# Fitting a minibinder to a DNA binding protein

A protein surface that mixes exposed backbone, greasy side chains and charges poses a problem of compensation. A binder that covers it strips away water, and must repay that loss with hydrogen bonds, close packing and suitable countercharges. Our target, a DNA binding protein, offers such a mixture to a 63-residue minibinder.

Target sequence: MEPEEKDRRLWAKIDVDYFDNAKIDTLSDSAQLLHLGLILKAKKQQKGGVMSARTCKARGDAALKELVDGGLIHKIDARTYQLHDYGKHQSDAVELSEKRAKVGRRGAHVTNHEKRRIYVEACEHCQQAAVDGEEWLKHAELGA

Starting binder: MEELFDRTIIIAFVDPEGRVVYAEIPVRFDERFLRLLKAVIREAKRRGGRFYISARPLEEDEQ

In silico complex, binder last:
């Protein structure tokens, strides 16, 4: 099943083993909800998992302390925290988002370049067509 | 916790073949949501895929 054409959501990856991790399994429900919420917020903010102390205290100091004690978040200074291994865990979500963007660019390429016989050097699909020796290029003009 | 999310959470499951299945989860980010999420992830684990969550974006034509 393909994503909807207008779906431009930023996706956060949650490991299928997330709740089986001992660090997660020992958390209270409030701390688990906090950690999940911070992961989603971090993805939306796109700051590499660096979060304000105010945001990290959204479910109270006790839930935050559970995350710190469990190694799931690290205090950077009095005002900021870093989610543990945030970038490592989110690489597949970036890949999913890029796959969707590539599909959209391919459709635009067919319509605007291939059918119009216009080669655009910055277009990855035009570049691949040149590598593949596609026939439409025999009559194509250079575009912007 | 409402400032962290829109009112709808969307889950995407990507199977080993790369196919994407979507599910929408009701609006409250609470213990009931947590129990449902645990059940869904357990099923995703049995299928060997990857699991993602997101919040619904704002409409594009607000301007």
């Amino acid at each position: 099943m393909e994503p909807e054409e207008k779906d431009r959501r930023l996706w956060a990856k949650i490991d299928v083993d997330y709740f089986d991790n001992a660090k997660i399994d020992t958390l209270s429900d409030s701390a688990q909800l906090l950690h999940l919420g911070l992961i989603l917020k971090a993805k939306k903010q796109q700051k590499g998992g660096v979060m304000s102390a105010r945001t990290c205290k959204a479910r109270g100091d006790a839930a935050l302390k559970e995350l710190v004690d469990g190694g799931l978040i690290h205090k950077i200074d009095a005002r900021t925290y870093q989610l543990h291994d945030y970038g490592k865990h989110q690489s597949d979500a970036v890949e999913l988002s890029e796959k969707r963007a590539k599909v959209g660019r391919r459709g635009a390429h067919v319509t605007n370049h291939e059918k119009r016989r216009i080669y655009v050097e910055a277009c990855e699909h035009c570049q691949q067509a040149a590598v593949d020796g596609e026939e439409w290029l025999k009559h194509a003009e250079l575009g912007a | 916790m409402e400032e962290l999310f829109d009112r709808t959470i969307i889950i995407a499951f990507v199977d080993p073949e790369g196919r994407v299945v979507y599910a929408e989860i009701p609006v409250r980010f609470d213990e009931r949501f947590l129990r449902l999420l645990k059940a869904v992830i357990r099923e995703a684990k049995r299928r060997g895929g990857r699991f993602y969550i997101s919040a619904r974006p704002l409409e594009e034509d607000e301007q």

Every structure and outcome here comes from computer prediction, with no laboratory measurement behind it. Each mutant is compared with the parent sequence, the best design so far. Swaps are always in the binder, and the residues they contact belong to the target.

## The sheet, the helix and their connections

The first mutant changes Ile9 to Leu in strand 1 and Tyr22 to Glu in strand 2. Ile9 has no steady contact, while Tyr22 rests on target Pro3 and Trp11. Predicted affinity is essentially unchanged. Leu9 grazes target Leu40, and Glu22 keeps Trp11 while forming salt bridges with Arg9 and Arg100. The cost of dehydrating these charges may offset their attraction.

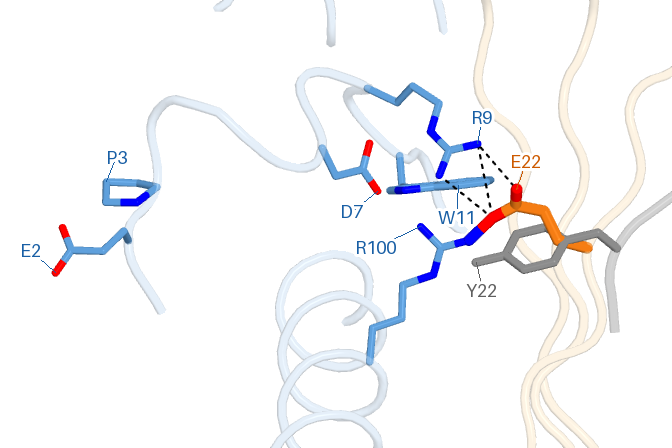
Tyr22 to Glu near target Arg9, Trp11 and Arg100, with the old side chain gray, the new one orange and target residues blue. Dashes in these pictures mark polar contacts in a single prediction; a bond that most other predictions lack is treated as absent in the text.

Next come Ala55 to Gly in strand 3, with no lasting contact, and Glu60 to Gly in the tail, which brushes target Arg8. Predicted affinity holds level. Gly55 makes a backbone hydrogen bond to target Lys44 and Gly60 has no steady partner, suggesting that neither original side chain contributes much.

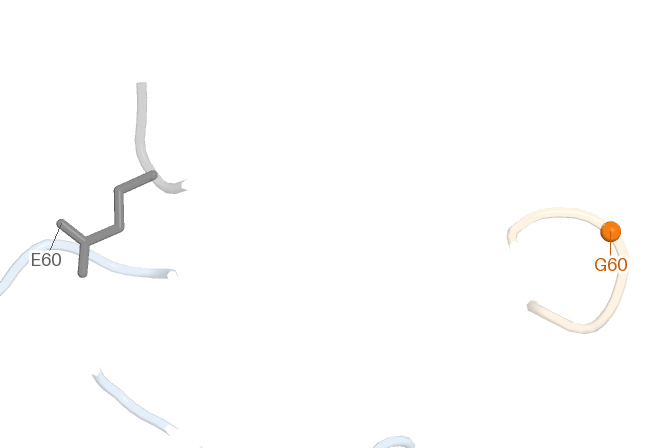
Glu60 to Gly, with no target residue close enough to draw.

Phe5 to Leu alters a loop residue lying on target Gly37 and Leu40; Leu34 to Lys alters a helix residue nestled among Phe19, Asp29, Gln32 and Leu33. This mutant is predicted to bind more weakly, and no reliable pose emerges. Burying lysine against Phe19 and Leu33 could be costly, as could losing the Phe5 ring.

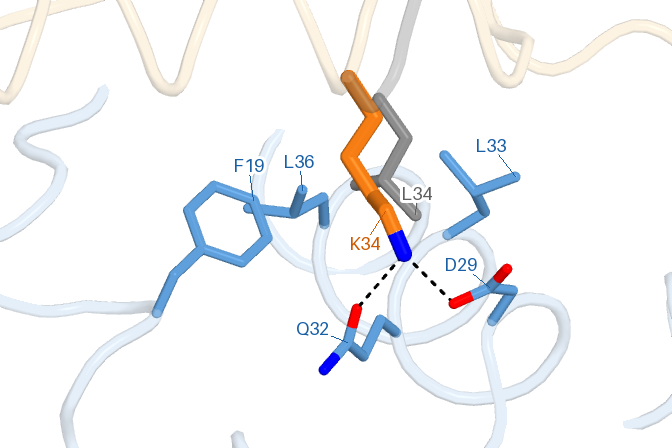
Leu34 to Lys beside target Phe19, Asp29, Gln32 and Leu33.

Now take Tyr52 to Phe, Ile53 to Phe and Glu60 to Arg. In strand 3, Tyr52 spans target Trp11, Ala12, Lys13, Asp92, Ala93 and Leu96, and hydrogen-bonds to the Asp92 backbone. Ile53 pairs its backbone with target Ala12 and touches Ile14 and Leu40; Glu60 skims Arg8. Predicted affinity stays about the same. In a shifted pose, Phe52 retains only Trp11, Ala12 and Lys13, Phe53 preserves its predecessor's contacts, and Arg60 finds no partner. Intact strand pairing may explain the tolerance.

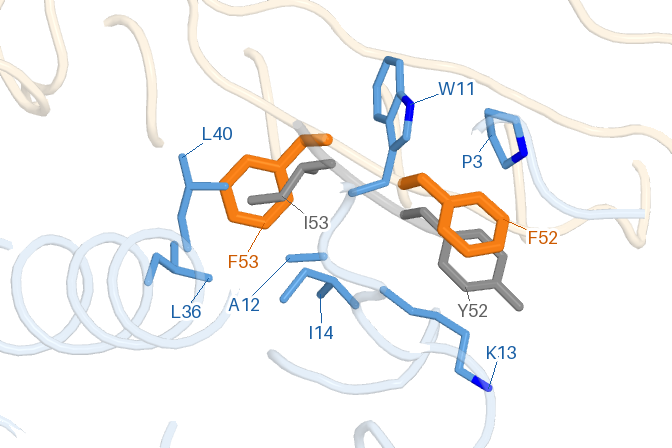
Tyr52 to Phe and Ile53 to Phe near target Trp11, Ala12, Ile14 and Leu40.

Tyr22 to Phe revisits the contact with target Pro3 and Trp11, while Glu31 to Asp shortens a helix residue beside the like-charged Asp29. There is no clear change in predicted affinity. Phe22 meets Trp11 and Arg100, and Asp31 only grazes Asp29 and Leu33. The Tyr22 hydroxyl appears dispensable.

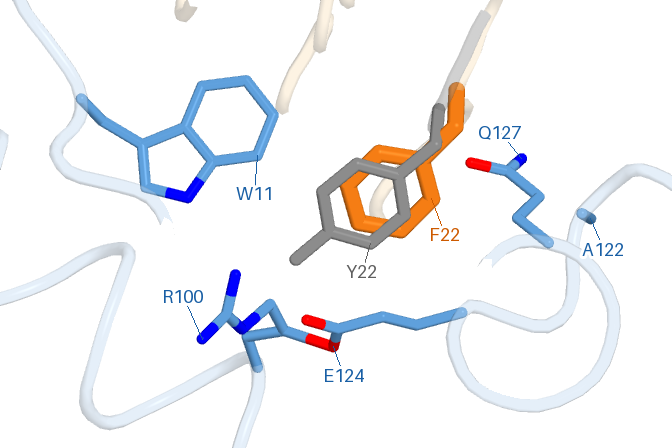
Tyr22 to Phe near target Trp11 and Arg100.

Another mutant combines Ile11 to Val, Lys45 to Tyr and Ile53 to Pro. Ile11 brushes target Trp11; Lys45, in the helix, touches Val16 and forms salt bridges with Asp17 and Asp20; Ile53 pairs with Ala12. Predicted affinity falls, and the model cannot place the binder confidently. Proline lacks the amide hydrogen used in strand pairing, and tyrosine cannot form salt bridges, so either could be responsible.

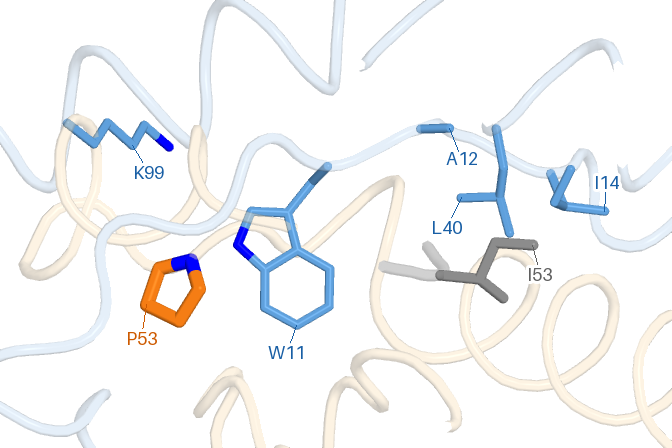
Ile53 to Pro, overlaid on the parent pose near target Ala12, Ile14 and Leu40.

Consider Phe29 to Met, Asp30 to Leu, Leu34 to Val and Lys45 to Pro. Loop residue Phe29 covers target Leu33, Leu36 and Gly37, and Asp30 skims Leu33; Leu34 sits against Phe19 and its neighbors, and Lys45 pairs with Asp17 and Asp20. Weaker binding is predicted, again without a dependable pose. Reduced hydrophobic bulk, lost charge and a helix-breaking proline are all plausible causes.

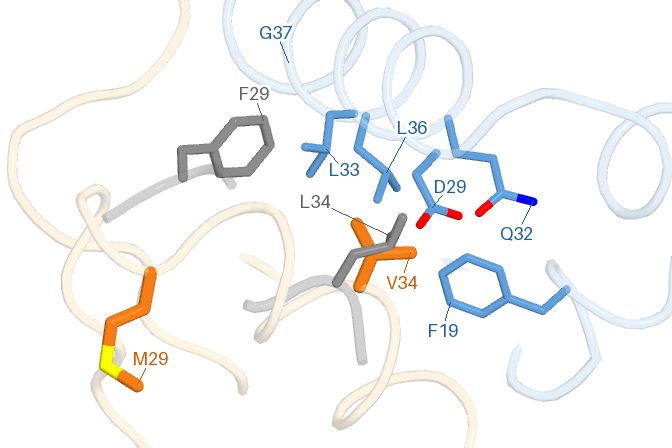
Leu34 to Val and Phe29 to Met near target Phe19, Leu33, Leu36 and Gly37.

The next swaps are Ile41 to Leu, Ser54 to Asn and Glu60 to His. Helix residue Ile41 touches target Val16 and Phe19. Ser54, in strand 3, touches Arg9 and Trp11 and hydrogen-bonds to the Leu10 backbone, while Glu60 grazes Arg8. Predicted affinity rises, making this the parent sequence. Leu41 keeps Phe19, Asn54 keeps Trp11, and His60 has no steady contact. The pose shifts: binder Phe29 reaches target Leu40 and binder Ala55 bonds to Lys44, while Tyr52 leaves Asp92. Better overall seating may matter more than any one contact.

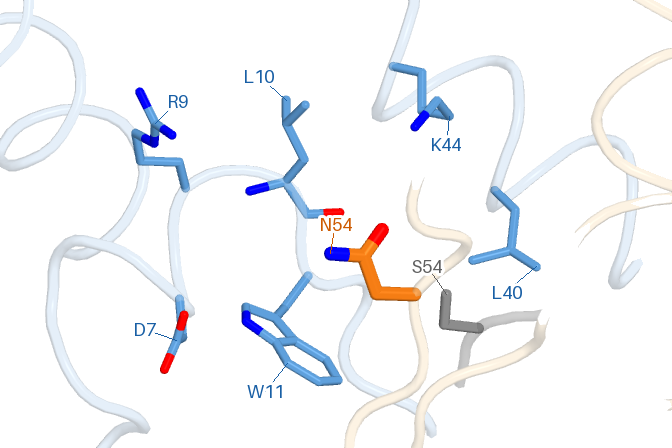
Ser54 to Asn near target Arg9, Leu10 and Trp11.

## Around target Trp11 and the binder's loops

Ala12 to Val changes a strand 1 residue resting on target Trp11, and Ile53 to Thr changes the one against Ile14 and Leu40. The mutant is predicted to bind more weakly. The binder moves, leaving Val12 faintly touching target Tyr119 and Ala130, and Thr53 faintly touching Trp11 and Ile14. Backbone pairing with target Ala12 and Ile14 disappears. Threonine may be too polar here, though valine could share the blame.

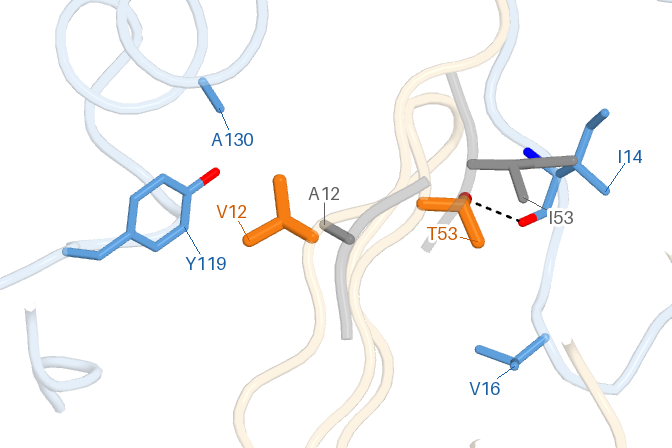
Ile53 to Thr and Ala12 to Val, with target Ile14, Val16, Tyr119 and Ala130.

Ile10 to Ser, Ala12 to Leu, Val20 to Glu and Phe29 to Trp arrive together. The first two rest on target Trp11, Val20 in strand 2 now only skims Pro3, and Phe29 covers Leu33, Leu36, Gly37 and Leu40. Tighter binding is predicted, and all four swaps are kept. Ser10 stays on Trp11, Leu12 extends to Leu96, and Glu20 forms a salt bridge with Arg100. Trp29 retains its patch and adds hydrogen bonds to the Leu33 backbone and, through its own backbone, to Arg59. Fuller packing and matched charge probably help, but the credit cannot be divided.

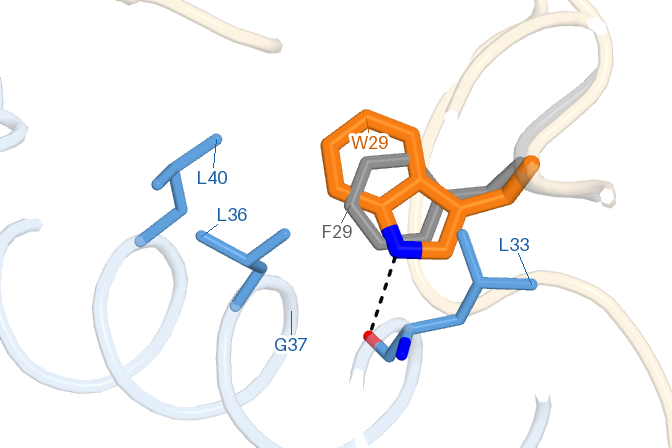
Phe29 to Trp against target Leu33, Leu36, Gly37 and Leu40.

Now come Met1 to Tyr, Phe33 to Met, Lys38 to Leu and Glu62 to Val. Met1 lies on target Ala58 and Arg59, and Glu62 in the tail has no steady partner. In the helix, Phe33 brushes Leu33, while Lys38 lies on Phe19 and hydrogen-bonds to Gln32. Predicted affinity falls sharply, with no trustworthy pose. Leucine cannot replace the lysine's polar contact, and losing Phe33 might disturb the binder's fold, but the cause remains open.

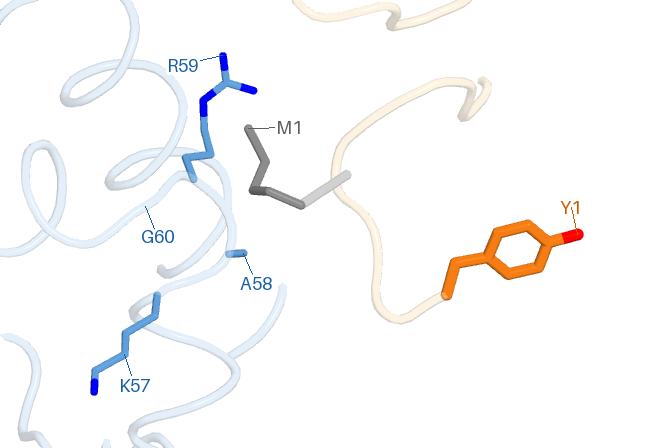
Met1 to Tyr, overlaid on the parent pose near target Ala58 and Arg59.

Glu3 to His alters a loop residue without a steady contact, and Ile11 to Met one that grazes target Trp11. This mutant is predicted to bind more tightly and becomes the parent sequence. Neither residue gains a partner, and some contacts vanish elsewhere, including the bond from binder Lys38 to target Gln32. The contacts do not explain the gain.

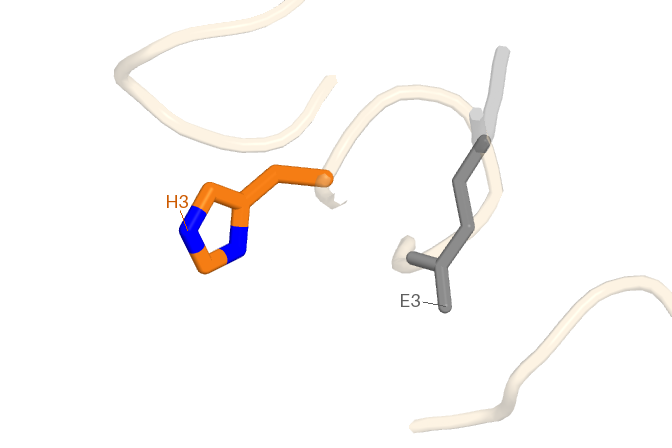
Glu3 to His, with no target residue within drawing distance.

## The helix face near target Val16 and Phe19

Here the swaps are Tyr22 to Gln, Leu41 to Phe, Ala44 to Ile and Gly49 to Ile. Tyr22 touches target Trp11; Leu41 now contacts Ile14, Val16 and Phe19; Ala44 in the helix and Gly49 in the following loop skim Val16. Predicted affinity hardly moves. Gln22 adds a hydrogen bond to Arg100, Phe41 adds Asp15, Ile44 settles on Val16, and Ile49 still only grazes it. Losses elsewhere, such as binder Leu37 leaving target Leu36, may cancel these additions.

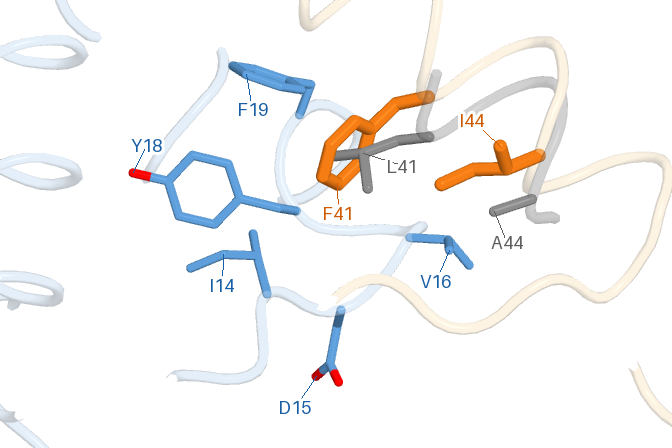
Leu41 to Phe and Ala44 to Ile near target Ile14, Asp15, Val16 and Phe19.

Phe5 to Leu, at a position now touching target Arg59, is paired with Leu41 to Ile in the same hydrophobic patch as before. Predicted affinity falls. Leu5 has no steady contact, whereas Ile41 keeps Ile14, Val16 and Phe19. Losing the ring may hurt, or isoleucine, branched close to the backbone, may suit the helix less well.

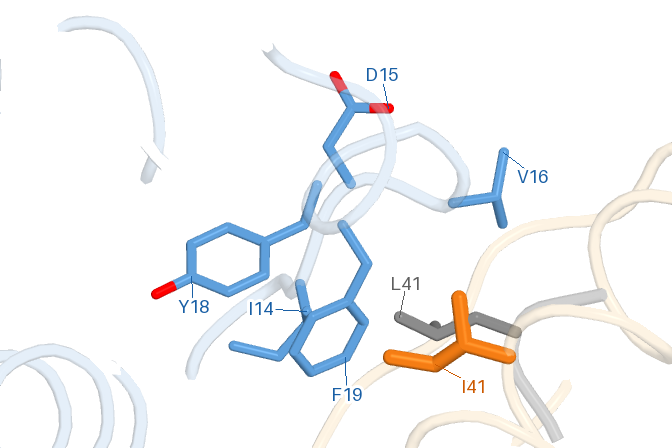
Leu41 to Ile beside target Ile14, Val16 and Phe19.

## The surface between target Trp11 and Leu96

This mutant carries Leu12 to Val, Asp30 to Ile, Tyr52 to Trp and Gln63 to Lys. Leu12 touches target Trp11, Asp30 brushes Leu33, and terminal Gln63 has no steady partner. Tyr52 spans Trp11, Ala12, Lys13, Ala93 and Leu96. It is predicted to bind far more weakly. Val12 keeps Trp11, Ile30 meets Leu33, Lys63 stays free, and Trp52 adds packing and a hydrogen bond at Asp92. However, the pose shifts and binder Trp29 leaves target Leu33 and Leu36. Local gains seem to come at the expense of the wider fit.

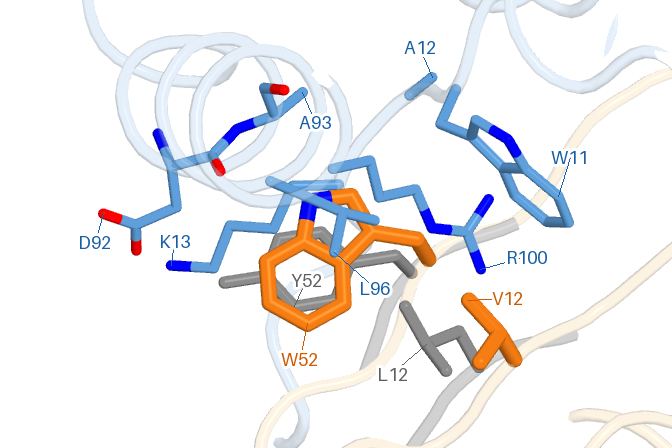
Tyr52 to Trp and Leu12 to Val near target Trp11, Asp92 and Leu96.

Next are Phe33 to His, Leu34 to Val and Tyr52 to Met. Phe33 grazes target Leu33, Leu34 contacts Phe19, Asp29, Gln32 and Leu33, and Tyr52 reaches from Trp11 to Leu96. Predicted affinity falls. In the altered pose, His33 has no steady partner, Val34 loses Asp29, and Met52 loses Ala93 and Leu96. Thinner packing in both regions is a likely reason.

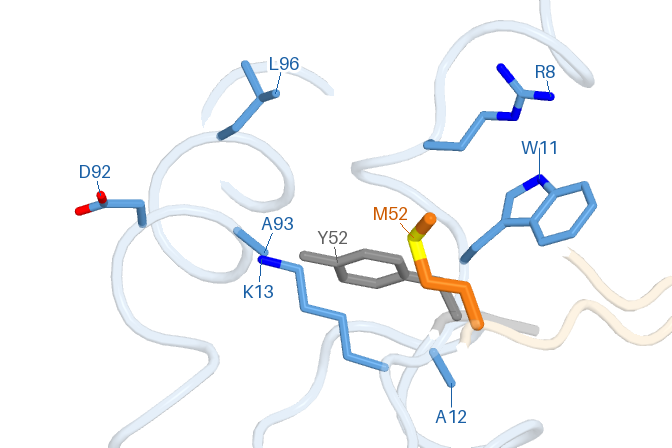
Tyr52 to Met near target Trp11, Lys13, Ala93 and Leu96.

Leu12 to Phe enlarges a residue on target Trp11, and Gln63 to His changes the free terminus. Predicted affinity is little changed. Phe12 also reaches Leu96 and Arg100, while His63 remains unengaged. Leucine apparently supplies enough bulk already.

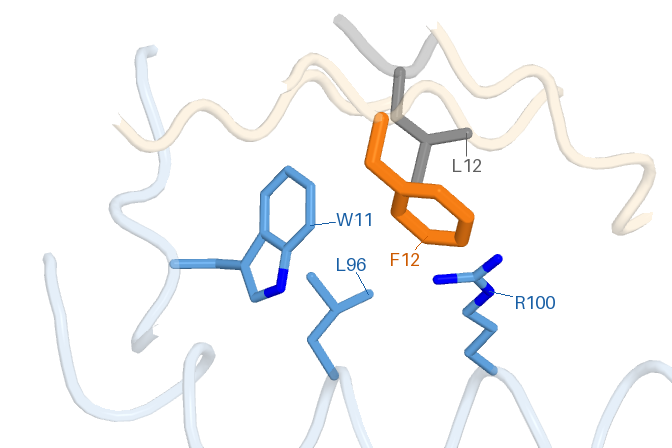
Leu12 to Phe beside target Trp11, Leu96 and Arg100.

Tyr22 to Glu and Tyr52 to Phe change two residues touching target Trp11, with Tyr52 also covering Ala12, Lys13, Ala93 and Leu96. Predicted affinity rises, and both swaps are kept. Glu22 forms salt bridges with Arg9 and Arg100, and Phe52 adds Asp92 to its contacts. Binder Ser10 gains a hydrogen bond to Arg9, and Leu12 reaches Arg100. Each swap appeared earlier in a mutant with no predicted gain, so the benefit probably depends on their combination or on the surrounding sequence.

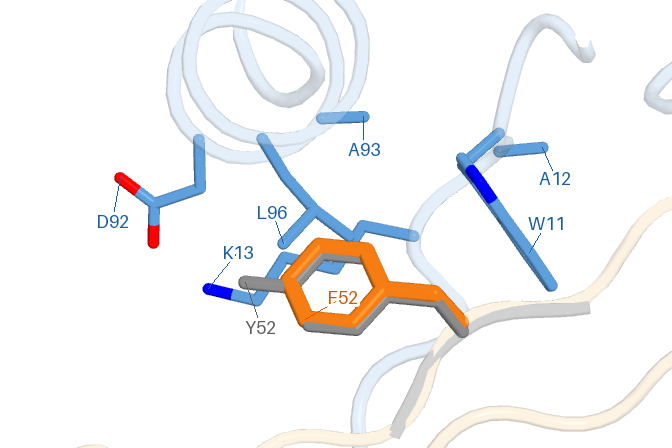
Tyr52 to Phe near target Trp11, Lys13, Asp92 and Leu96.

## What this target wants

That mutant is the best design overall. It has a confidently modelled interface and is predicted to bind far more tightly than the starting binder.

Final binder: MEHLFDRTISMLFVDPEGREVEAEIPVRWDERFLRLLKAVLREAKRRGGRFFINARPLEHDEQ

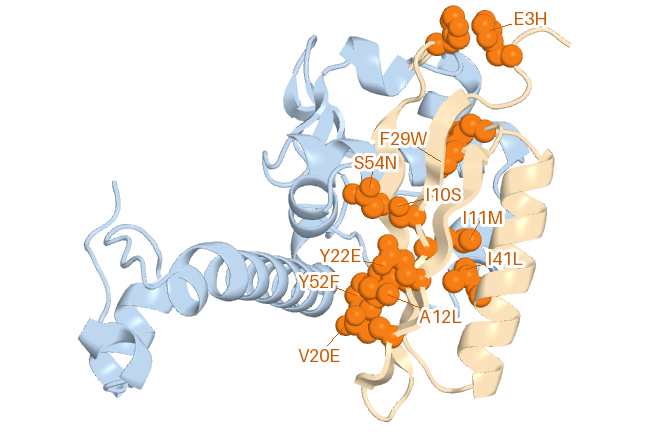
The final complex, with the target pale blue, the binder pale orange and side chains that differ from the start as orange spheres.

The predictions favor a binder whose strand 3 pairs through positions 51 and 53 with the backbone of target Ile14 and Ala12. Position 53 suits a hydrophobic Ile or Phe. Around target Trp11 and Leu96, they favor Phe at 52 and Leu or Phe at 12, with Ser10 and Asn54 alongside. Glutamates at 20 and 22 complement the target's nearby arginines.

On the helix side, the favored pattern places Trp29 over target Leu33 to Leu40, and leucines at 34, 37 and 41 against Phe19 and its neighbors. Binder Lys38 also lies on Phe19, Lys45 pairs with target Asp17 and Asp20, and binder Arg50 pairs with Asp92.

The swaps to avoid are Pro or Thr at 53, Lys or Val at 34, Val at 12, Trp or Met at 52, Leu at 5, and replacements for Phe33, Lys38 or Lys45. Each occurs in a mutant with lower predicted affinity, though always alongside other swaps, so these are cautions about combinations. Above all, the predictions favor keeping the strand pairing and both hydrophobic regions engaged at once.